The binder covers a patch of strands, loops and a little helix on its target, a bacterial MoaD/ThiS family protein. Hydrophobic and charged side chains lie close together on this surface. The binder is a nanobody, numbered sequentially along its chain rather than by an antibody scheme.

Target sequence: MSKISETAADKPHKEIILEYYGAIRESRGISRESVMTCAEDIDELFKELASQNLIPYPRNILSVAINDEFGSFSSVIKNGDKVVFMTPVAGG

Starting nanobody: QVQLVESGGGLVQPGGRLRLSCAASGFIRNIFLVQWYRQSPGTERELVAAIFIFNGVTDYGDSVKGRFTISRDNAKTTVYLEMNSLKPEDTATYYCSARRRSREYWGRGTQVTVSS

Folding the sequences together gives this model.
Amino acid sequence: MSKISETAADKPHKEIILEYYGAIRESRGISRESVMTCAEDIDELFKELASQNLIPYPRNILSVAINDEFGSFSSVIKNGDKVVFMTPVAGG
Amino acid sequence: QVQLVESGGGLVQPGGRLRLSCAASGFIRNIFLVQWYRQSPGTERELVAAIFIFNGVTDYGDSVKGRFTISRDNAKTTVYLEMNSLKPEDTATYYCSARRRSREYWGRGTQVTVSS
């Protein structure tokens, strides 16, 4: 029995491409992955990833890019978006 | 149109150093990220270094960390890879790539050979 559709109250799932650089890449052990998420913005996405210990850095030192443009934690996520979280500079 | 040209490759002895350049023409602003990759025969392409142009954040492959330095010169739209303490294992074709608005551009590569 397959599901017919999501209910109107459910947030739609999105496929997001995460790219990892620097200390985050070292922590993750991979440079890129796809995730499915219901997060509506970067802040919600970050909270999901942090709760899974996938990005073990506090939000206040991170910057974010979406589709090769500088973004913010309030930026809205769309299906297919490429998201990068960046630490300032490891070692410098 | 965007063109990337690598230069600075060559033959060098172990322990030596080289400076690679990646020059972009056809666009100057809005480059998001420049990366250096390398590939030797029989291996998969490997990330060497990356720099986010607008804020200077860098990343390095584990095998070159501490020996290689990526940097930029915004006045000339050129990115450099300073390679120090070169080893025979660094022998490869080095490629630069640039990403801009979700498009990726590649150069043709420059050969680096580390041999006595």

All structures and binding effects here are computed, so however plausible they seem, none has been measured. Each design edits the running best, which at first is the starting nanobody.

How does D59T compare with the running best?

Result: It probably underperforms. The binder's Asp59, in CDR2, lies against the target's Tyr21 and Gly22, hydrogen-bonds to the Gly22 backbone and forms a salt bridge with Arg25. Threonine is uncharged and cannot make that bridge, which may explain the loss, though the variant has no reliable modelled placement.

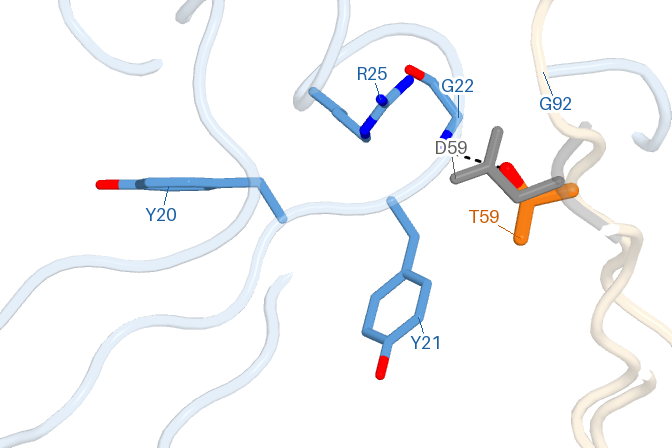
D59T near the target's Tyr21, Gly22 and Arg25, with the old side chain in gray, the new one in orange and target residues in blue. Throughout, dashed lines are the polar contacts of just the one model drawn; the text goes by what most predictions agree on, which may be fewer bonds.

What does D59Q do to binding?

Result: It sharply weakens predicted binding. Glutamine can hydrogen-bond, but it is longer than aspartate and offers no negative charge to the target's Arg25. Either difference could matter, and the modelled complex is too uncertain to separate them. Asp59 stays.

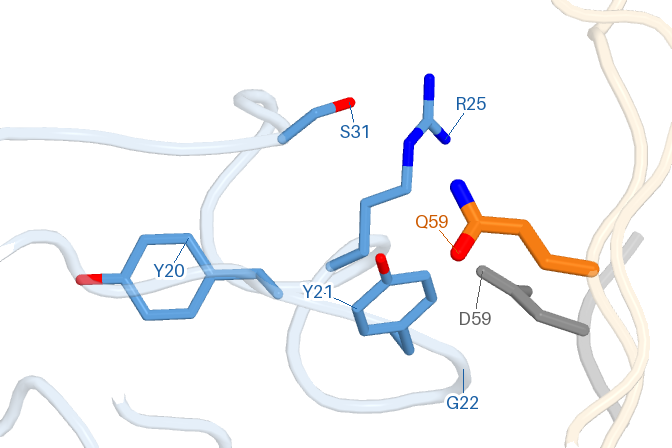
D59Q with the target's Tyr21, Gly22 and Arg25.

Does V57L compromise recognition of the target?

Result: No, predicted recognition improves. In CDR2, the binder's Val57 rests on the target's Val89, whereas Leu57 meets Met86. The longer side chain seems to find a better hydrophobic partner in the flexible methionine. This design becomes the running best.

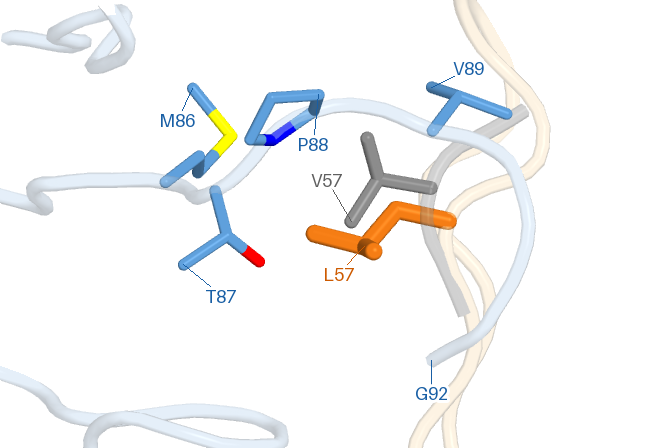
V57L among the target's Met86, Thr87, Pro88 and Val89.

How would F52K change the binder's engagement with the target?

Result: It is predicted to weaken engagement greatly. The binder's Phe52, also in CDR2, sits against the target's Tyr21 and Met86. No dependable pose emerges with lysine, but trading a flat nonpolar ring for a charged chain is presumably costly between such neighbours.

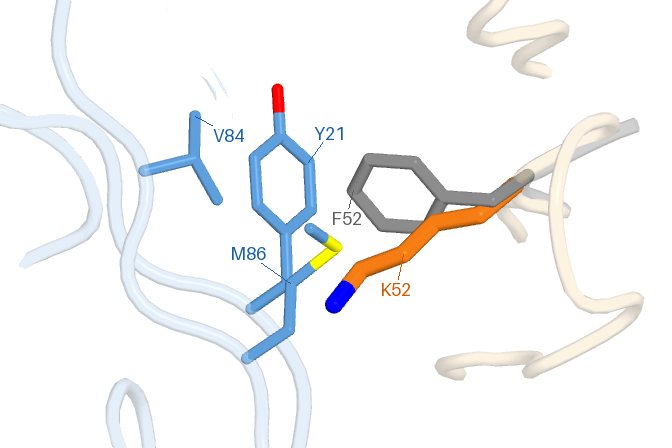
F52K laid onto the earlier design's pose, beside the target's Tyr21, Val84 and Met86.

How does F32S+F52I+D59Q compare with the running best?

Result: It probably underperforms by a wide margin, and its placement is uncertain. The edits remove the binder's CDR1 ring at 32 from the target's Ala65 and Asp68, the ring at 52 from Tyr21 and Met86, and the charge facing Arg25. D59Q is already damaging alone, so little can be concluded about the other two.

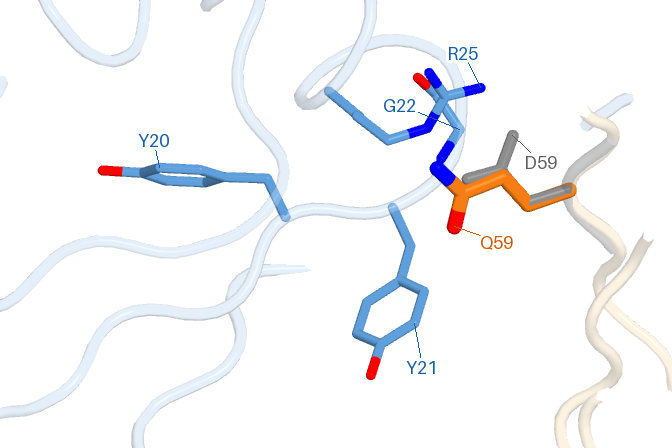
D59Q laid onto the earlier design's pose, near the target's Tyr21, Gly22 and Arg25.

What does F52Y do to binding?

Result: It greatly weakens predicted binding. Tyrosine keeps the ring that meets the target's Tyr21 and Met86 and adds only a hydroxyl, yet the binder no longer settles convincingly. The site may lack either room or a partner for that polar group.

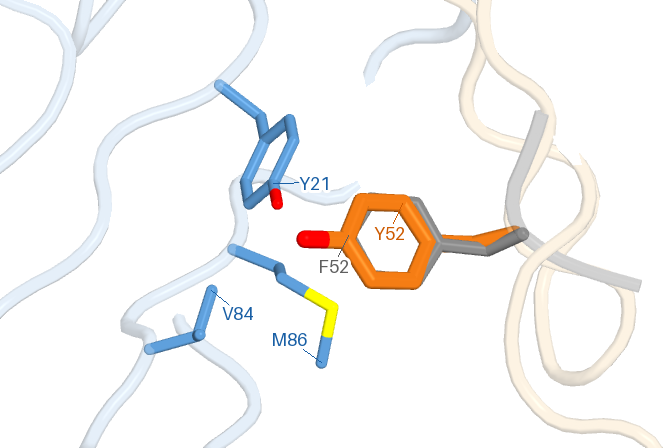
F52Y with the target's Tyr21, Val84 and Met86.

Does F32Y+F52L+F54H compromise recognition of the target?

Result: Yes, predicted recognition is severely compromised. The binder's Phe32 gains a hydroxyl near the target's Asp68, Phe52 loses its aromatic ring beside Tyr21, and Phe54, which leans on Phe70, becomes more polar. Position 52 is a reasonable suspect, but the edits come together and yield no trustworthy pose.

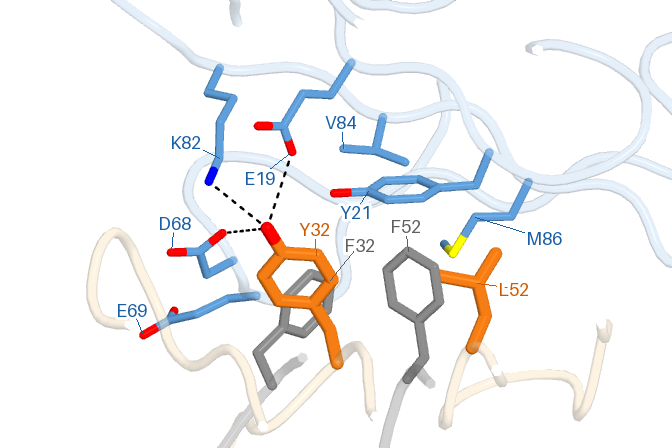
F32Y+F52L near the target's Tyr21, Asp68, Val84 and Met86.

How would F32I+F54Y+G56K change the binder's engagement with the target?

Result: It leaves predicted engagement about unchanged. The binder's Ile32 gives up the target's Ala65, keeps Asp68 and reaches Glu69 and Phe70. Tyr54 still lies on Phe70, and Lys56 only grazes Val89, as glycine does. These positions appear tolerant, although gains and losses could cancel. The edits are not kept.

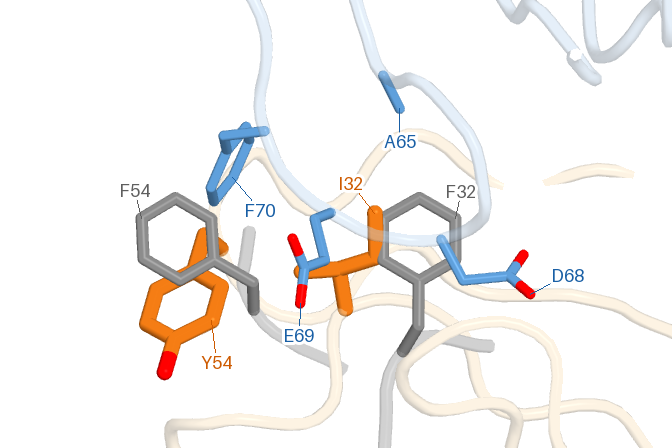
F32I+F54Y with the target's Ala65, Asp68, Glu69 and Phe70.

How does L33Q compare with the running best?

Result: It probably matches it. The binder's Gln33, in CDR1, keeps leucine's contact with the target's Tyr21 and adds a hydrogen bond to it, as does the binder's Gln35. Phe32 and Phe54 also reach the target's Glu69 and Met86, respectively, but Arg99 loses its salt bridge with Asp68. The exchange seems to balance out, and Leu33 stays.

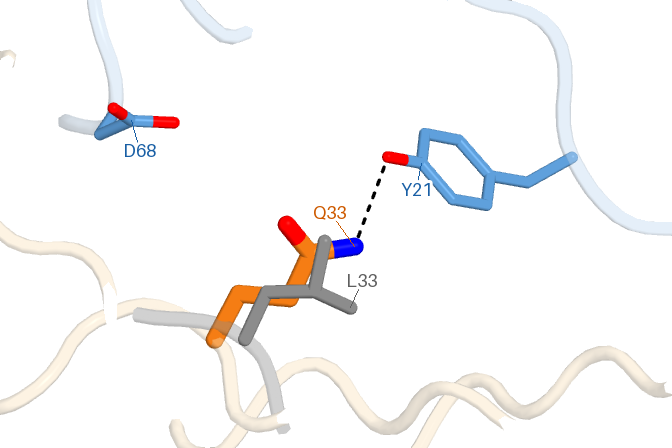
L33Q beside the target's Tyr21 and Asp68.

What does F54I do to binding?

Result: It strengthens predicted binding. The binder's residue 54 rests against the target's Phe70 both before and after, so the contacts do not explain the gain. A compact, branched side chain may simply fit that ring better. Ile54 joins Leu57 in the running best.

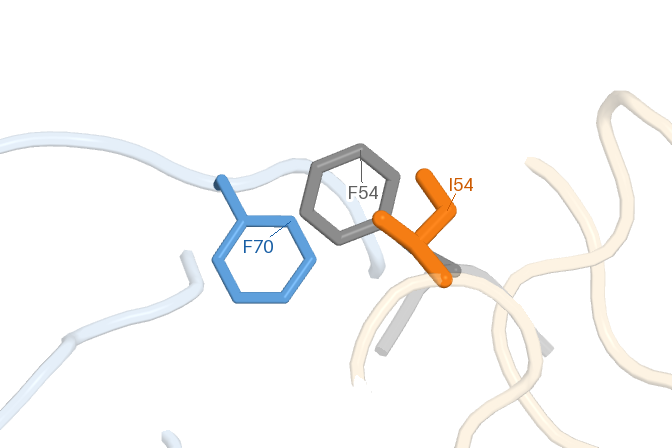
F54I against the target's Phe70.

Does N30G+F32L+N55V compromise recognition of the target?

Result: No, predicted recognition improves. The binder's Leu32 keeps the target's Ala65 and Asp68 and adds Phe70. Val55 nestles against Phe70 and Met86, which asparagine only skims. Gly30 brushes Asp68, where Asn30 has no lasting contact.

The binder's CDR3 contacts also rearrange. Arg101 forms a backbone-to-backbone hydrogen bond with the target's Asp68, and Ser102 switches from Asp68 to the Asn67 backbone, while Arg99 loses its hydrogen bond to Tyr21 and its salt bridge with Asp68. Fuller hydrophobic cover and backbone pairing could both help, but no single edit can be credited. All three are carried forward.

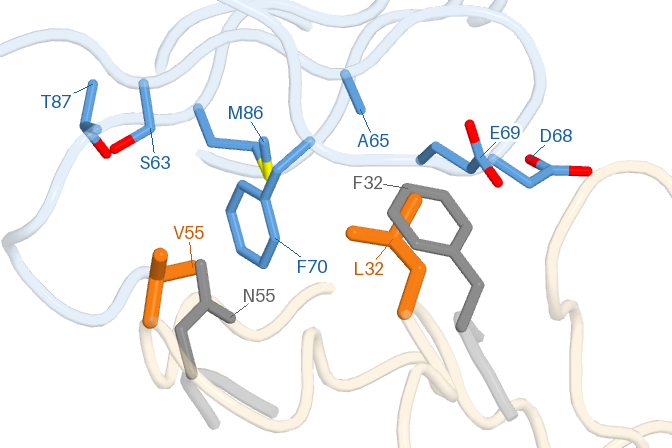
F32L+N55V among the target's Ala65, Asp68, Phe70 and Met86.

How would L57I+T58P+S102G change the binder's engagement with the target?

Result: It is predicted to weaken engagement greatly. The binder's Ile57 keeps the target's Met86 and adds Thr87 and Pro88, while Pro58, like threonine, hardly meets the target. Gly102 trades serine's bonds to Asn67 for a backbone bond to Asp68. Elsewhere the binder's Ala50 leaves Tyr21, Val55 leaves Met86 and Arg101 loses its backbone bond to Asp68. Rigid proline or flexible glycine might unsettle the loops, but neither is tested alone.

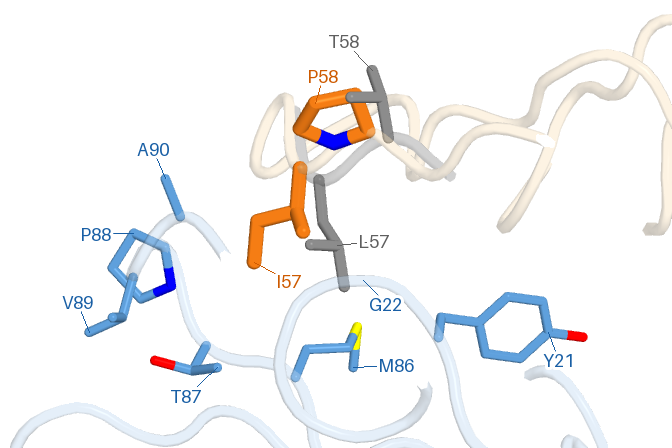
L57I+T58P near the target's Gly22, Met86, Thr87 and Pro88.

How does R99Y compare with the running best?

Result: It probably underperforms badly. The binder's Arg99, in CDR3, forms a salt bridge with the target's Glu19 and lies against Asp68, despite the like charge of Lys82 nearby. Tyrosine keeps only the Asp68 contact. The binder's Leu32 also shifts from Ala65 to Glu69, Leu33 leaves Tyr21, and Arg101 loses its backbone bond. The charge pairing appears to outweigh any repulsion from Lys82.

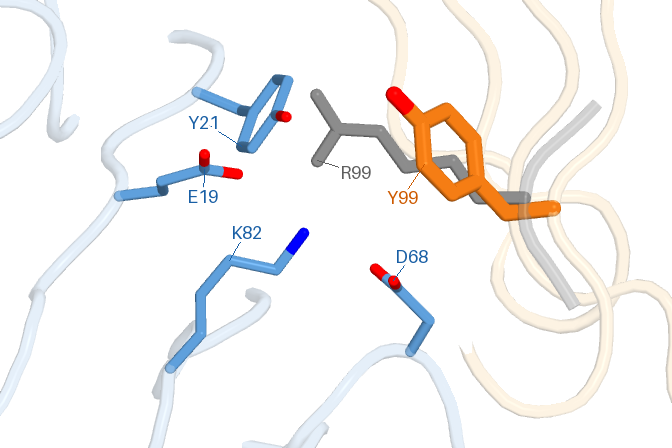
R99Y with the target's Glu19, Tyr21, Asp68 and Lys82.

What does D59E do to binding?

Result: It sharply weakens predicted binding. The binder's Glu59 preserves both the salt bridge with the target's Arg25 and the hydrogen bond to Gly22. However, it no longer sits snugly on Gly22, the binder's Ala50 leaves Tyr21, and the Tyr60 backbone loses its bond to Arg25. The extra methylene may push the surfaces apart. Together with the threonine and glutamine designs, this suggests that length matters as well as charge.

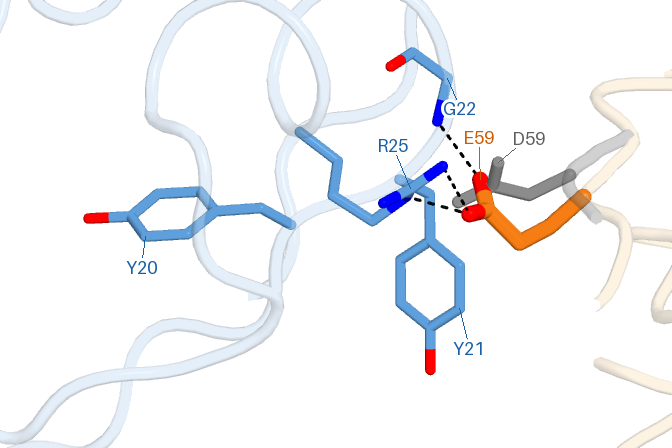
D59E beside the target's Tyr21, Gly22 and Arg25.

Does F52H compromise recognition of the target?

Result: Yes, predicted recognition suffers heavily. In the running best, the binder's Phe52 touches the target's Tyr21, Val84 and Met86. Histidine is smaller and more polar, and leaves the binder's position unresolved. As with lysine and tyrosine, polarity seems unwelcome here.

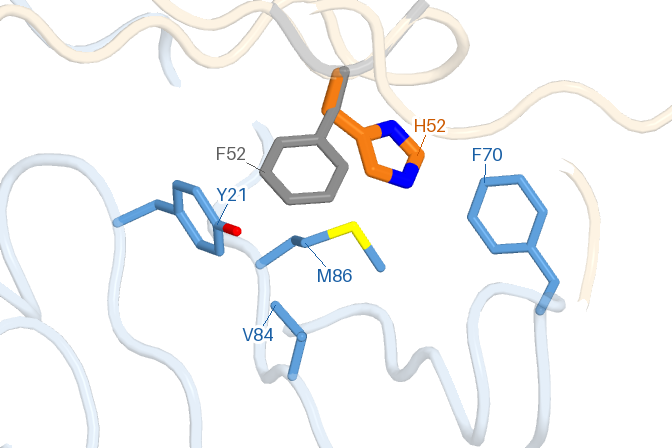
F52H laid onto the earlier design's pose, among the target's Tyr21, Phe70, Val84 and Met86.

How would L57A change the binder's engagement with the target?

Result: It weakens predicted engagement. The binder's Ala57 only just reaches the target's Met86, on which leucine rests firmly. Arg99 regains its salt bridge with Asp68, but Arg101 and Ser102 lose their backbone pairing with Asp68 and Asn67. Like valine, alanine is probably too short to make good use of Met86.

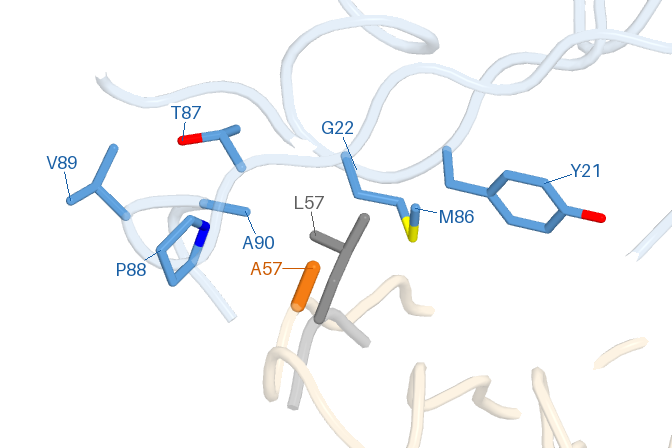
L57A near the target's Met86, Thr87 and Pro88.

How does R99L compare with the running best?

Result: It probably falls far behind. The binder's Leu99 still touches the target's Asp68 but cannot pair with Glu19. Ala50 comes away from Tyr21, and the backbone pairing of Arg101 and Ser102 is lost. Neither an aromatic nor an aliphatic side chain substitutes for arginine, which points to the value of its charge.

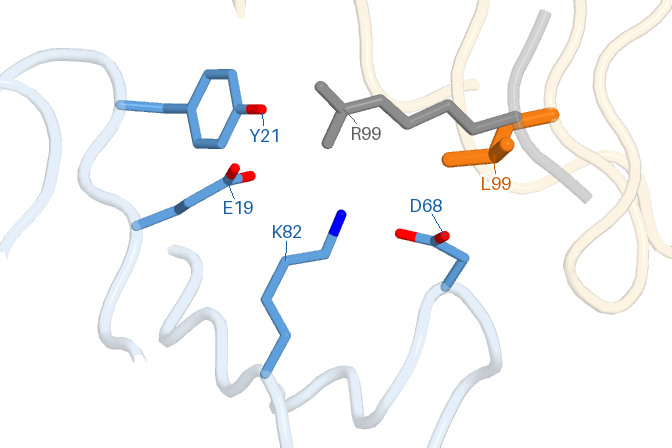
R99L with the target's Glu19, Tyr21, Asp68 and Lys82.

The best design overall carries N30G+F32L+F54I+N55V+V57L. It is predicted to bind far better than the starting nanobody, and its interface is modelled with confidence.

Final nanobody: QVQLVESGGGLVQPGGRLRLSCAASGFIRGILLVQWYRQSPGTERELVAAIFIIVGLTDYGDSVKGRFTISRDNAKTTVYLEMNSLKPEDTATYYCSARRRSREYWGRGTQVTVSS

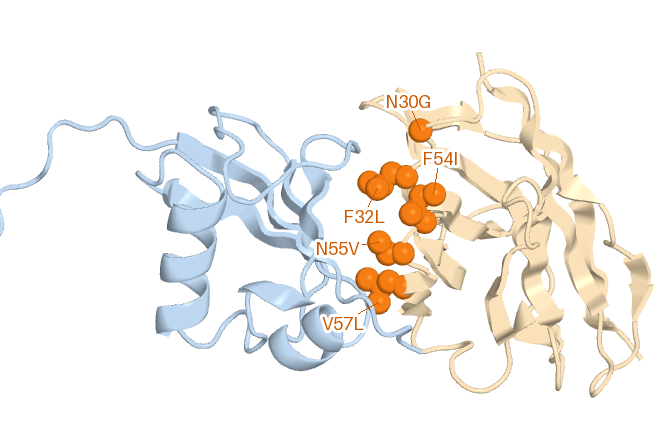
The whole final complex, with the target in pale blue, the binder in pale orange and side chains that differ from the start as orange spheres.

The predictions favor a binder with a nonpolar centre and well-fitted charges on either side. Three binder positions appear to carry the interface: phenylalanine at 52 against the target's Tyr21, Val84 and Met86; a short acidic aspartate at 59 for Gly22 and Arg25; and arginine at 99 for Glu19.

Around them, the predictions favor aliphatic side chains over the target's Phe70 and Met86: isoleucine at binder position 54, leucine at 57 and, on evidence from a combined edit only, leucine at 32 and valine at 55. The better-scoring arrangement also pairs the CDR3 backbone with the target's Asn67 and Asp68, and includes salt bridges from the binder's Lys65 to Glu26 and Arg101 to Glu69, though those bridges are not tested directly. The changes to avoid are polar groups at 52, a longer or uncharged residue at 59, a short side chain at 57 and loss of the positive charge at 99.